Substitutions in a minibinder against a phage integrase domain

The target was the N-terminal SAM-like domain of a phage integrase from Eubacteriales.

Target sequence: MYLEDLYSEFLEYMKSEKDASKLTIEAYKRDFNISLDFLAINKIEPNLSNMRTPIIRKYIYYMNSVKKYTSTTLCRRINSLRSFFKFVLSQEYIDKNPMNPITTP

Starting 93-residue binder: SIAEVLSNMSEYNDGVTEEDKKKVEELEKKYGVDKLAEEISKKSGFKEKTLKLWLKWLFTYLVKKLKNDGDKKLDELAKKYVKEFAEFMLQPN

Predicted starting complex, target first:
Amino acid sequence: MYLEDLYSEFLEYMKSEKDASKLTIEAYKRDFNISLDFLAINKIEPNLSNMRTPIIRKYIYYMNSVKKYTSTTLCRRINSLRSFFKFVLSQEYIDKNPMNPITTP
Amino acid sequence: SIAEVLSNMSEYNDGVTEEDKKKVEELEKKYGVDKLAEEISKKSGFKEKTLKLWLKWLFTYLVKKLKNDGDKKLDELAKKYVKEFAEFMLQPN
Repeated sequence: MYLEDLYSEFLEYMKSEKDASKLTIEAYKRDFNISLDFLAINKIEPNLSNMRTPIIRKYIYYMNSVKKYTSTTLCRRINSLRSFFKFVLSQEYIDKNPMNPITTP
Repeated sequence: SIAEVLSNMSEYNDGVTEEDKKKVEELEKKYGVDKLAEEISKKSGFKEKTLKLWLKWLFTYLVKKLKNDGDKKLDELAKKYVKEFAEFMLQPN
């Protein structure tokens, strides 16, 4: 199950069920695209089964230490990722939320 | 480097127009992405769909970045980075 397909479902969910603004949808899409960059450079196929906690920790490290995003930007992007996995869990695509062990500073 | 390009593709993937998508499709046809993805897949074990996705992102980056530089420059760098992409994917981890 490819992340791009799931993320398209998530964005439709945000539009229709949560009445998310166009600006929120565009921001979430940008956040997703950065995760795709991370997966590509590390040669990690962008499927749901690869999105486990250790890989997500590496992604957060990448945003913080390689891309050097501000604390505010980093927190917002972590939170959009939490929203995505909450949706994925609610659709029963996964049994366990890989974000659970991850704290936001 | 190709690694630097891959890590920055998201900076150029905002506001992709229909004209941009058409140029990406033209590059995909010109460089035979379907056959190239098949060949890399056989040697590396990556799924063809994944390789096509990454090549689409690479071309989107180039089309957006080189919007004002003309088609000759775009084609020149597309040829270069397609080769570098293939080499990168075939490197051992």

All structures and binding outcomes described here were computed, not measured.

Round 1 introduced S7→N/K47→Y/T50→I into the starting binder. S7 and K47 had made backbone hydrogen bonds to target Y62/K67 and E45, respectively, and T50 had hydrogen-bonded to target Y2 and E45. Predicted affinity decreased sharply, and the starting design remained the incumbent. No reliable pose emerged, although isoleucine's lack of a hydroxyl offered one possible explanation.

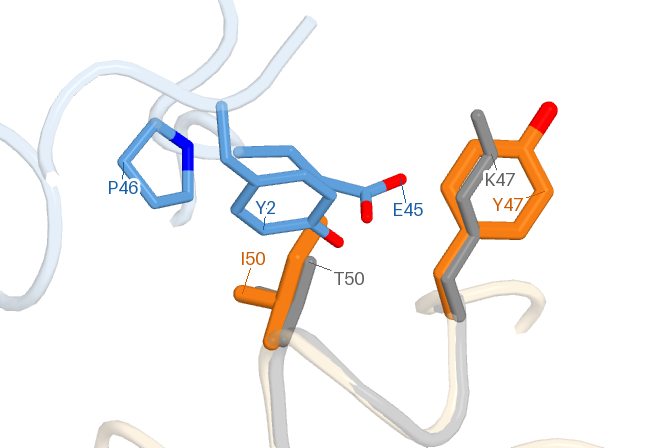
Binder T50→I and K47→Y overlaid on the incumbent's pose near target Y2, E45 and P46, with old side chains gray, new ones orange and target residues blue. Dashes in these pictures mark polar contacts in a single prediction; only those that persist from model to model count as bonds in the text.

Round 2 tested S7→E/N8→D/E11→A in the binder's first helix, where all three original residues had bonded to target K67, E11 through a salt bridge. The set was predicted to destabilize the complex severely and was discarded. The binder could not be placed with confidence; the lost salt bridge or new acids near target D37 may have contributed.

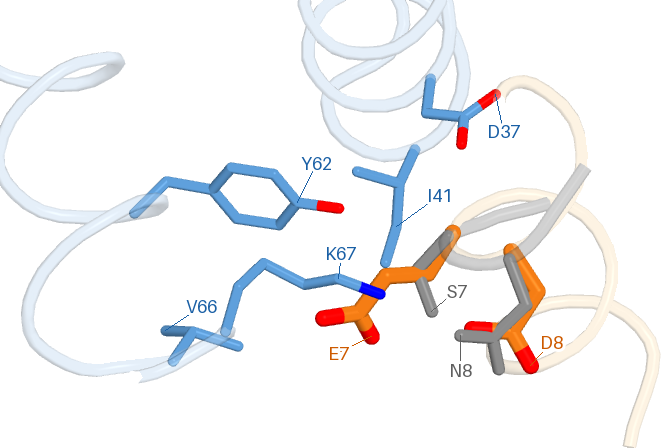
Binder S7→E and N8→D overlaid on the incumbent's pose near target D37, Y62 and K67.

Round 3 combined L6→M/D14→S/W57→R. L6 had rested against target I41, loop residue D14 had paired with target R30, and W57 in helix 4 had lain against target N33 and L36. The variant was expected to be a much stronger binder and became the incumbent. R57 kept the L36 contact while adding hydrogen bonds to N33 and a salt bridge to target D37. M6 met target A40, and S14 had no stable partner. Arginine's long stem and charged tip plausibly suited this partly nonpolar, partly acidic patch, though its effect was not isolated.

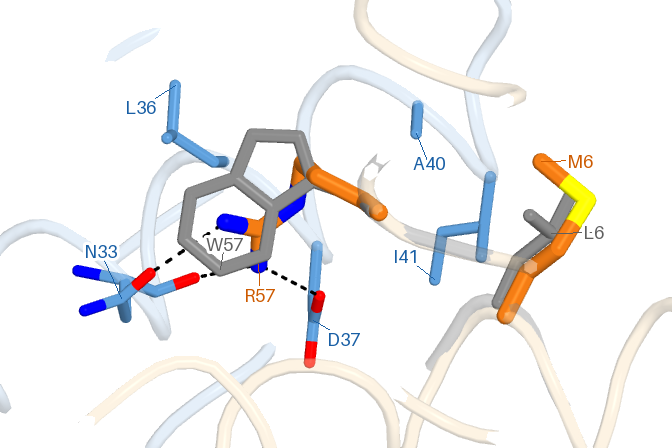
Binder W57→R and L6→M with target N33, L36, D37, A40 and I41.

Round 4 made S7→P/F88→L/P92→F. In the incumbent, S7 contacted target I41 and K67, F88 in helix 5 lay against target I41 and K43, and P92 grazed K43. This variant underperformed in silico and was dropped. P7 preserved the serine's contacts, but L88 lost I41, F92 found no lasting partner, and binder N8 released K67. Thinner coverage of I41 may have mattered.

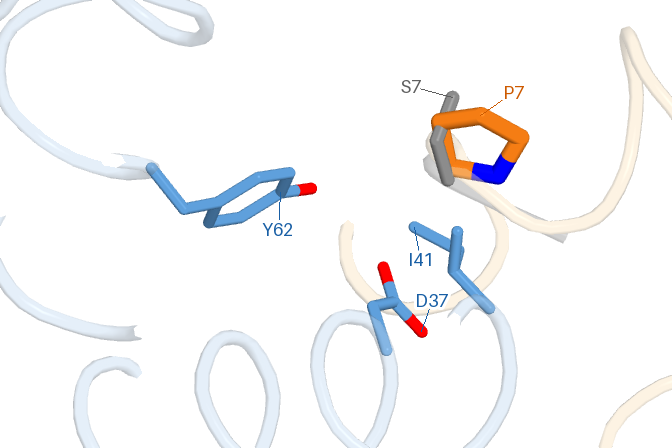
Binder S7→P with target D37, I41 and Y62.

Round 5 examined M6→L/K47→P/F88→W. M6 had touched target A40, K47 had made a backbone hydrogen bond to target E45, and F88 had covered target I41 and K43. The substitutions were expected to hurt considerably and were not kept. W88 retained the phenylalanine's contacts, whereas L6 only brushed the target and P47 lost the bond to E45. Proline has no backbone NH to donate, a likely liability here.

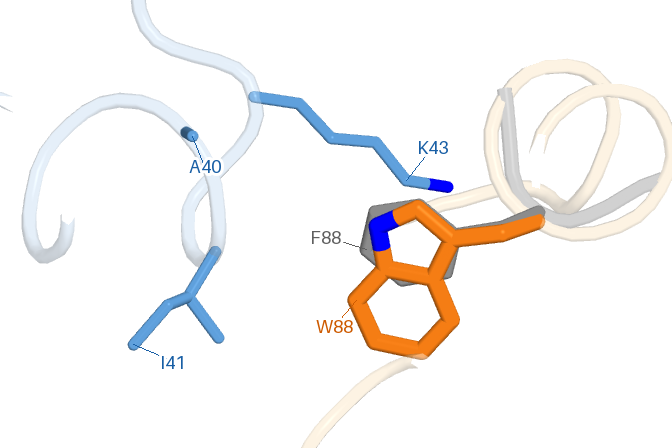
Binder F88→W with target A40, I41 and K43.

Round 6 applied R57→K/P92→L/N93→H. R57 had engaged target N33, L36 and D37, while the two terminal residues had touched target K43, P92 only faintly. Predicted affinity fell steeply, leaving the incumbent in place. K57 kept only the D37 salt bridge, and neither terminal residue held a contact. Positive charge alone apparently could not replace arginine's several hydrogen-bond donors.

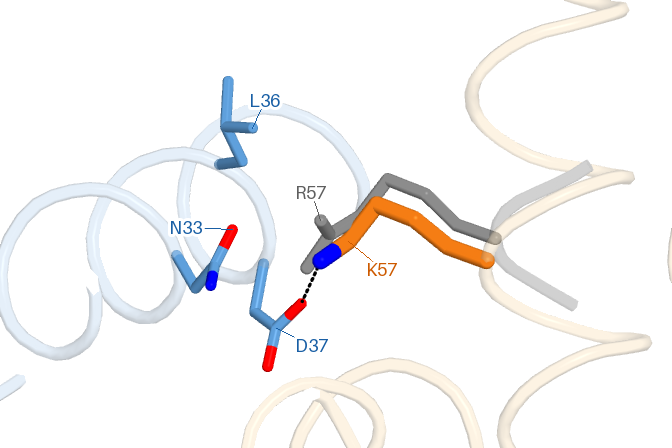
Binder R57→K with target N33, L36 and D37.

Round 7 tried F46→R/R57→Y/M89→K. Loop residue F46 had leaned on target K43 and E45, R57 had paired with target D37, and M89 had skimmed target A40 and K43. The variant was expected to be a far weaker binder and was set aside. No dependable pose was obtained. Tyrosine could not supply the salt bridge, and two new cations near K43 may have been repelled.

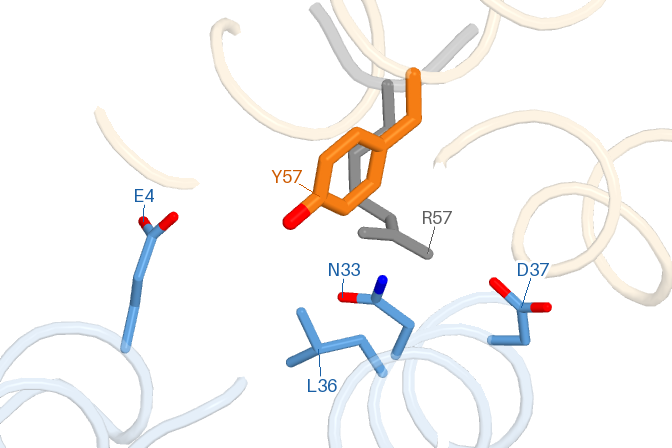
Binder R57→Y with target E4, N33, L36 and D37.

Round 8 introduced N13→I/K49→H/N93→Q. N13 had lightly touched target N33, K49 had contacted target Y2 and formed a salt bridge with D5, and N93 had rested on target K43. Predicted affinity was essentially unchanged, and the incumbent stood. H49 stayed against Y2 and traded D5 for a hydrogen bond to target E4, while Q93 bonded to the backbone of target N42. These gains may have offset the lost salt bridge and binder T50's reduced contact with Y2.

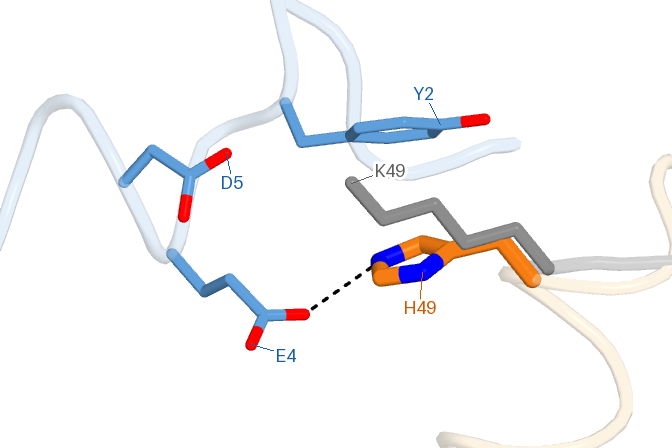
Binder K49→H with target Y2, E4 and D5.

Round 9 tested F46→M/R57→G/F88→N. The phenylalanines had both contacted target K43, with F88 also covering I41, and R57 had spanned target N33, L36 and D37. The combination was predicted to destabilize the complex markedly and was rejected. The pose shifted, G57 made no persistent contact, N88 kept only its backbone bond to K43, and binder M9 and Q91 lost theirs to D37 and K43. Shrinking two large interface residues probably removed support for the original orientation.

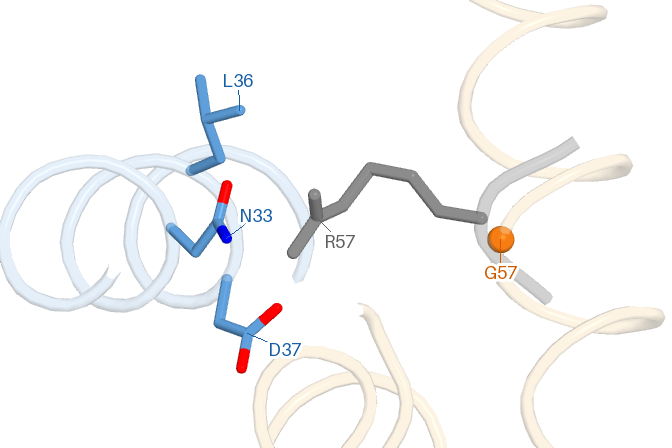
Binder R57→G with target N33, L36 and D37.

Round 10 made N8→T/S10→N/L53→E. N8 had hydrogen-bonded to target K67, S10 had nestled against target N33 and I34 while bonding to D37, and L53 had grazed target E4. The variant underperformed badly in silico and was discarded. With no trustworthy pose, the cause was uncertain, though E53 might have repelled E4.

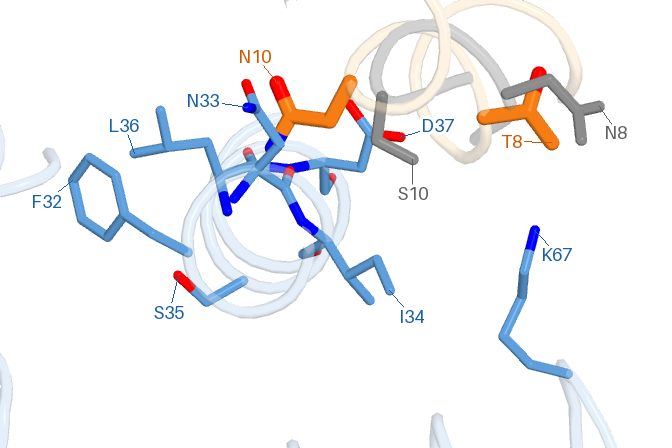
Binder S10→N and N8→T overlaid on the incumbent's pose near target N33, I34, D37 and K67.

Round 11 combined S7→F/S10→H/W54→L. S7 had contacted target I41 and K67, S10 had bonded to target D37, and W54 in helix 4 had covered target A40, K43 and I44. Predicted affinity decreased, so the incumbent was retained. F7 reached target Y62, V66 and K67, and H10 preserved the D37 bonds, but L54 touched only A40 and binder N8 lost K67. The added packing seemingly did not compensate for the missing tryptophan ring.

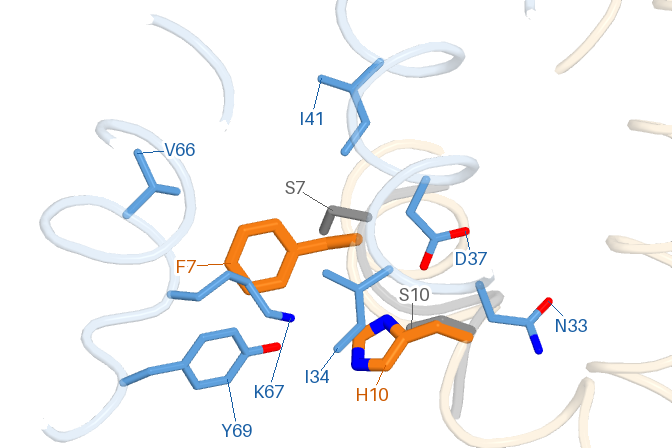
Binder S10→H and S7→F with target N33, D37, V66 and K67.

Round 12 applied K49→N/L53→I/R57→K along helix 4. K49 and R57 had formed salt bridges with target D5 and D37, respectively, and L53 had sat at the edge of target E4. The set was expected to hurt substantially and was not adopted. All three new residues made only glancing contacts, and both salt bridges disappeared. As in round 6, lysine seemed a poor stand-in for R57.

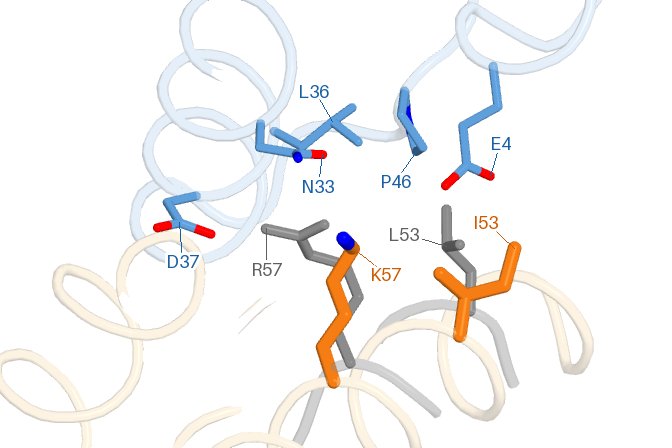
Binder R57→K and L53→I with target E4, N33, L36 and D37.

Round 13 examined M6→L/F46→D/T50→L. M6 had met target A40, F46 had lain against target K43 and E45, and T50 had hydrogen-bonded to target Y2 and E45. The result was expected to be a much weaker binder and was dropped. L6 and D46 made little or no contact, L50 packed without hydrogen bonds, and binder K47 lost its backbone bond to E45. An acid beside E45 and the missing hydroxyl probably both disturbed this region.

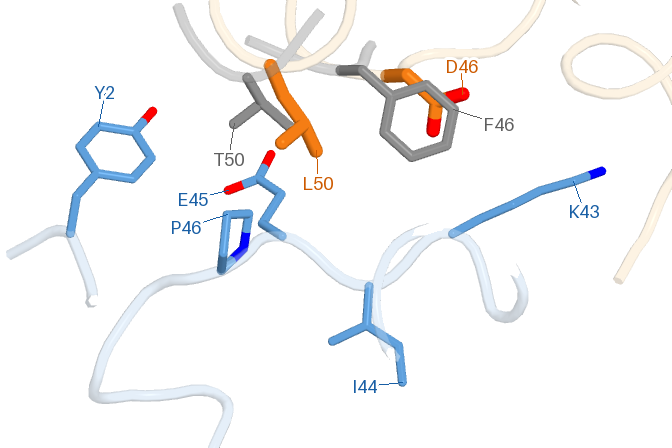
Binder T50→L and F46→D with target Y2, K43, E45 and P46.

Round 14 tried M9→R/F46→Y/T50→I. M9 had made a backbone hydrogen bond to target D37, F46 had touched target K43 and E45, and T50 had bonded to target Y2 and E45. Predicted affinity dropped greatly, and the incumbent remained. R9 formed a salt bridge with D37 instead, and Y46 kept only K43. I50 reproduced the threonine's packing but none of its hydrogen bonds, suggesting that shape alone was insufficient.

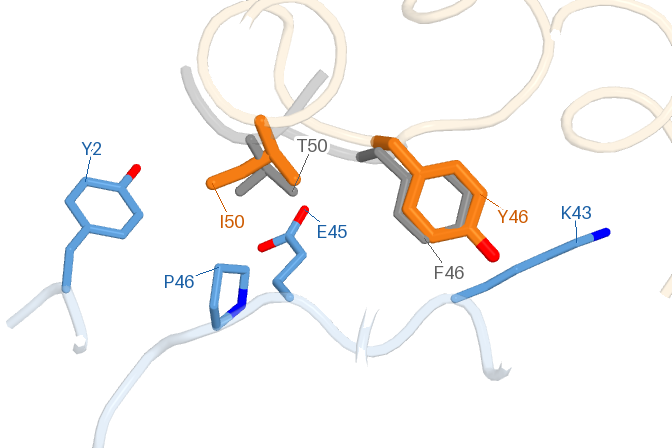
Binder T50→I and F46→Y with target Y2, K43, E45 and P46.

Round 15 introduced L53→N/W54→H/F88→L. L53 had brushed target E4, while W54 and F88 had together covered target A40, I41, K43 and I44. These changes were predicted to destabilize the complex greatly and were rejected. No credible pose resulted; reducing both aromatic residues may have left too little nonpolar contact.

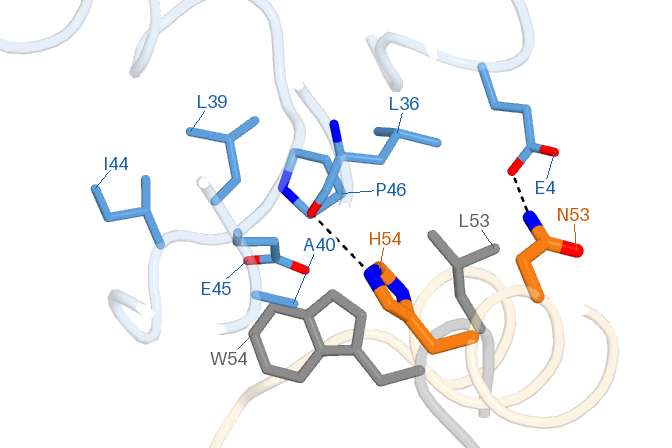
Binder W54→H and L53→N with target E4, L36, A40 and I44.

Round 16 tested F46→L/K47→S/K49→R. F46 had contacted target K43 and E45, K47 had bonded to E45 through its backbone, and K49 had engaged target Y2 and D5. The variant outperformed the incumbent in silico and replaced it. L46 retained only E45, S47 added a side-chain hydrogen bond to E45, and R49 preserved both of the lysine's contacts. Binder M6 gained target I41, while T50 stopped packing against Y2 but kept its hydrogen bonds. The added serine bond was a plausible contributor, though the three substitutions were not separated.

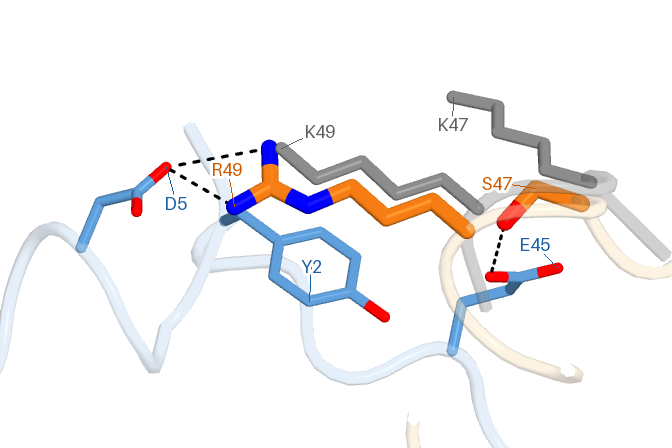
Binder K49→R and K47→S with target Y2, D5 and E45.

The best design carried L6→M/D14→S/W57→R from round 3 and F46→L/K47→S/K49→R from round 16. It had a confidently modelled interface and was expected to be a far stronger binder than the starting design.

Final sequence: SIAEVMSNMSEYNSGVTEEDKKKVEELEKKYGVDKLAEEISKKSGLSERTLKLWLKRLFTYLVKKLKNDGDKKLDELAKKYVKEFAEFMLQPN

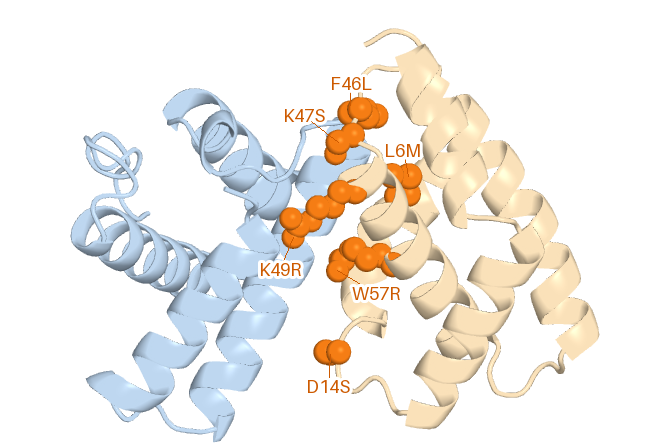
The final complex, with the target pale blue, the binder pale orange and side chains that differ from the start as orange spheres.

Although substitutions were only tested in groups, the predictions favored a consistent pattern. At the target's N33/L36/D37 patch, they favored arginine at binder position 57, supported by hydrogen bonds from M9 and S10 to D37. Over target A40, I41, K43 and I44, they favored the aromatic W54 and F88, with methionine at position 6. Around target Y2, D5 and E45, they favored hydroxyl-bearing S47 and T50, nonpolar L46 and a cation at position 49, although histidine appeared tolerable there. Binder S7 and N8 supplied hydrogen bonds to target K67. The predictions disfavored sets that replaced R57, even with lysine, made position 50 nonpolar, shrank W54 or F88, placed proline at position 47, or brought acidic side chains near the target's own carboxylates.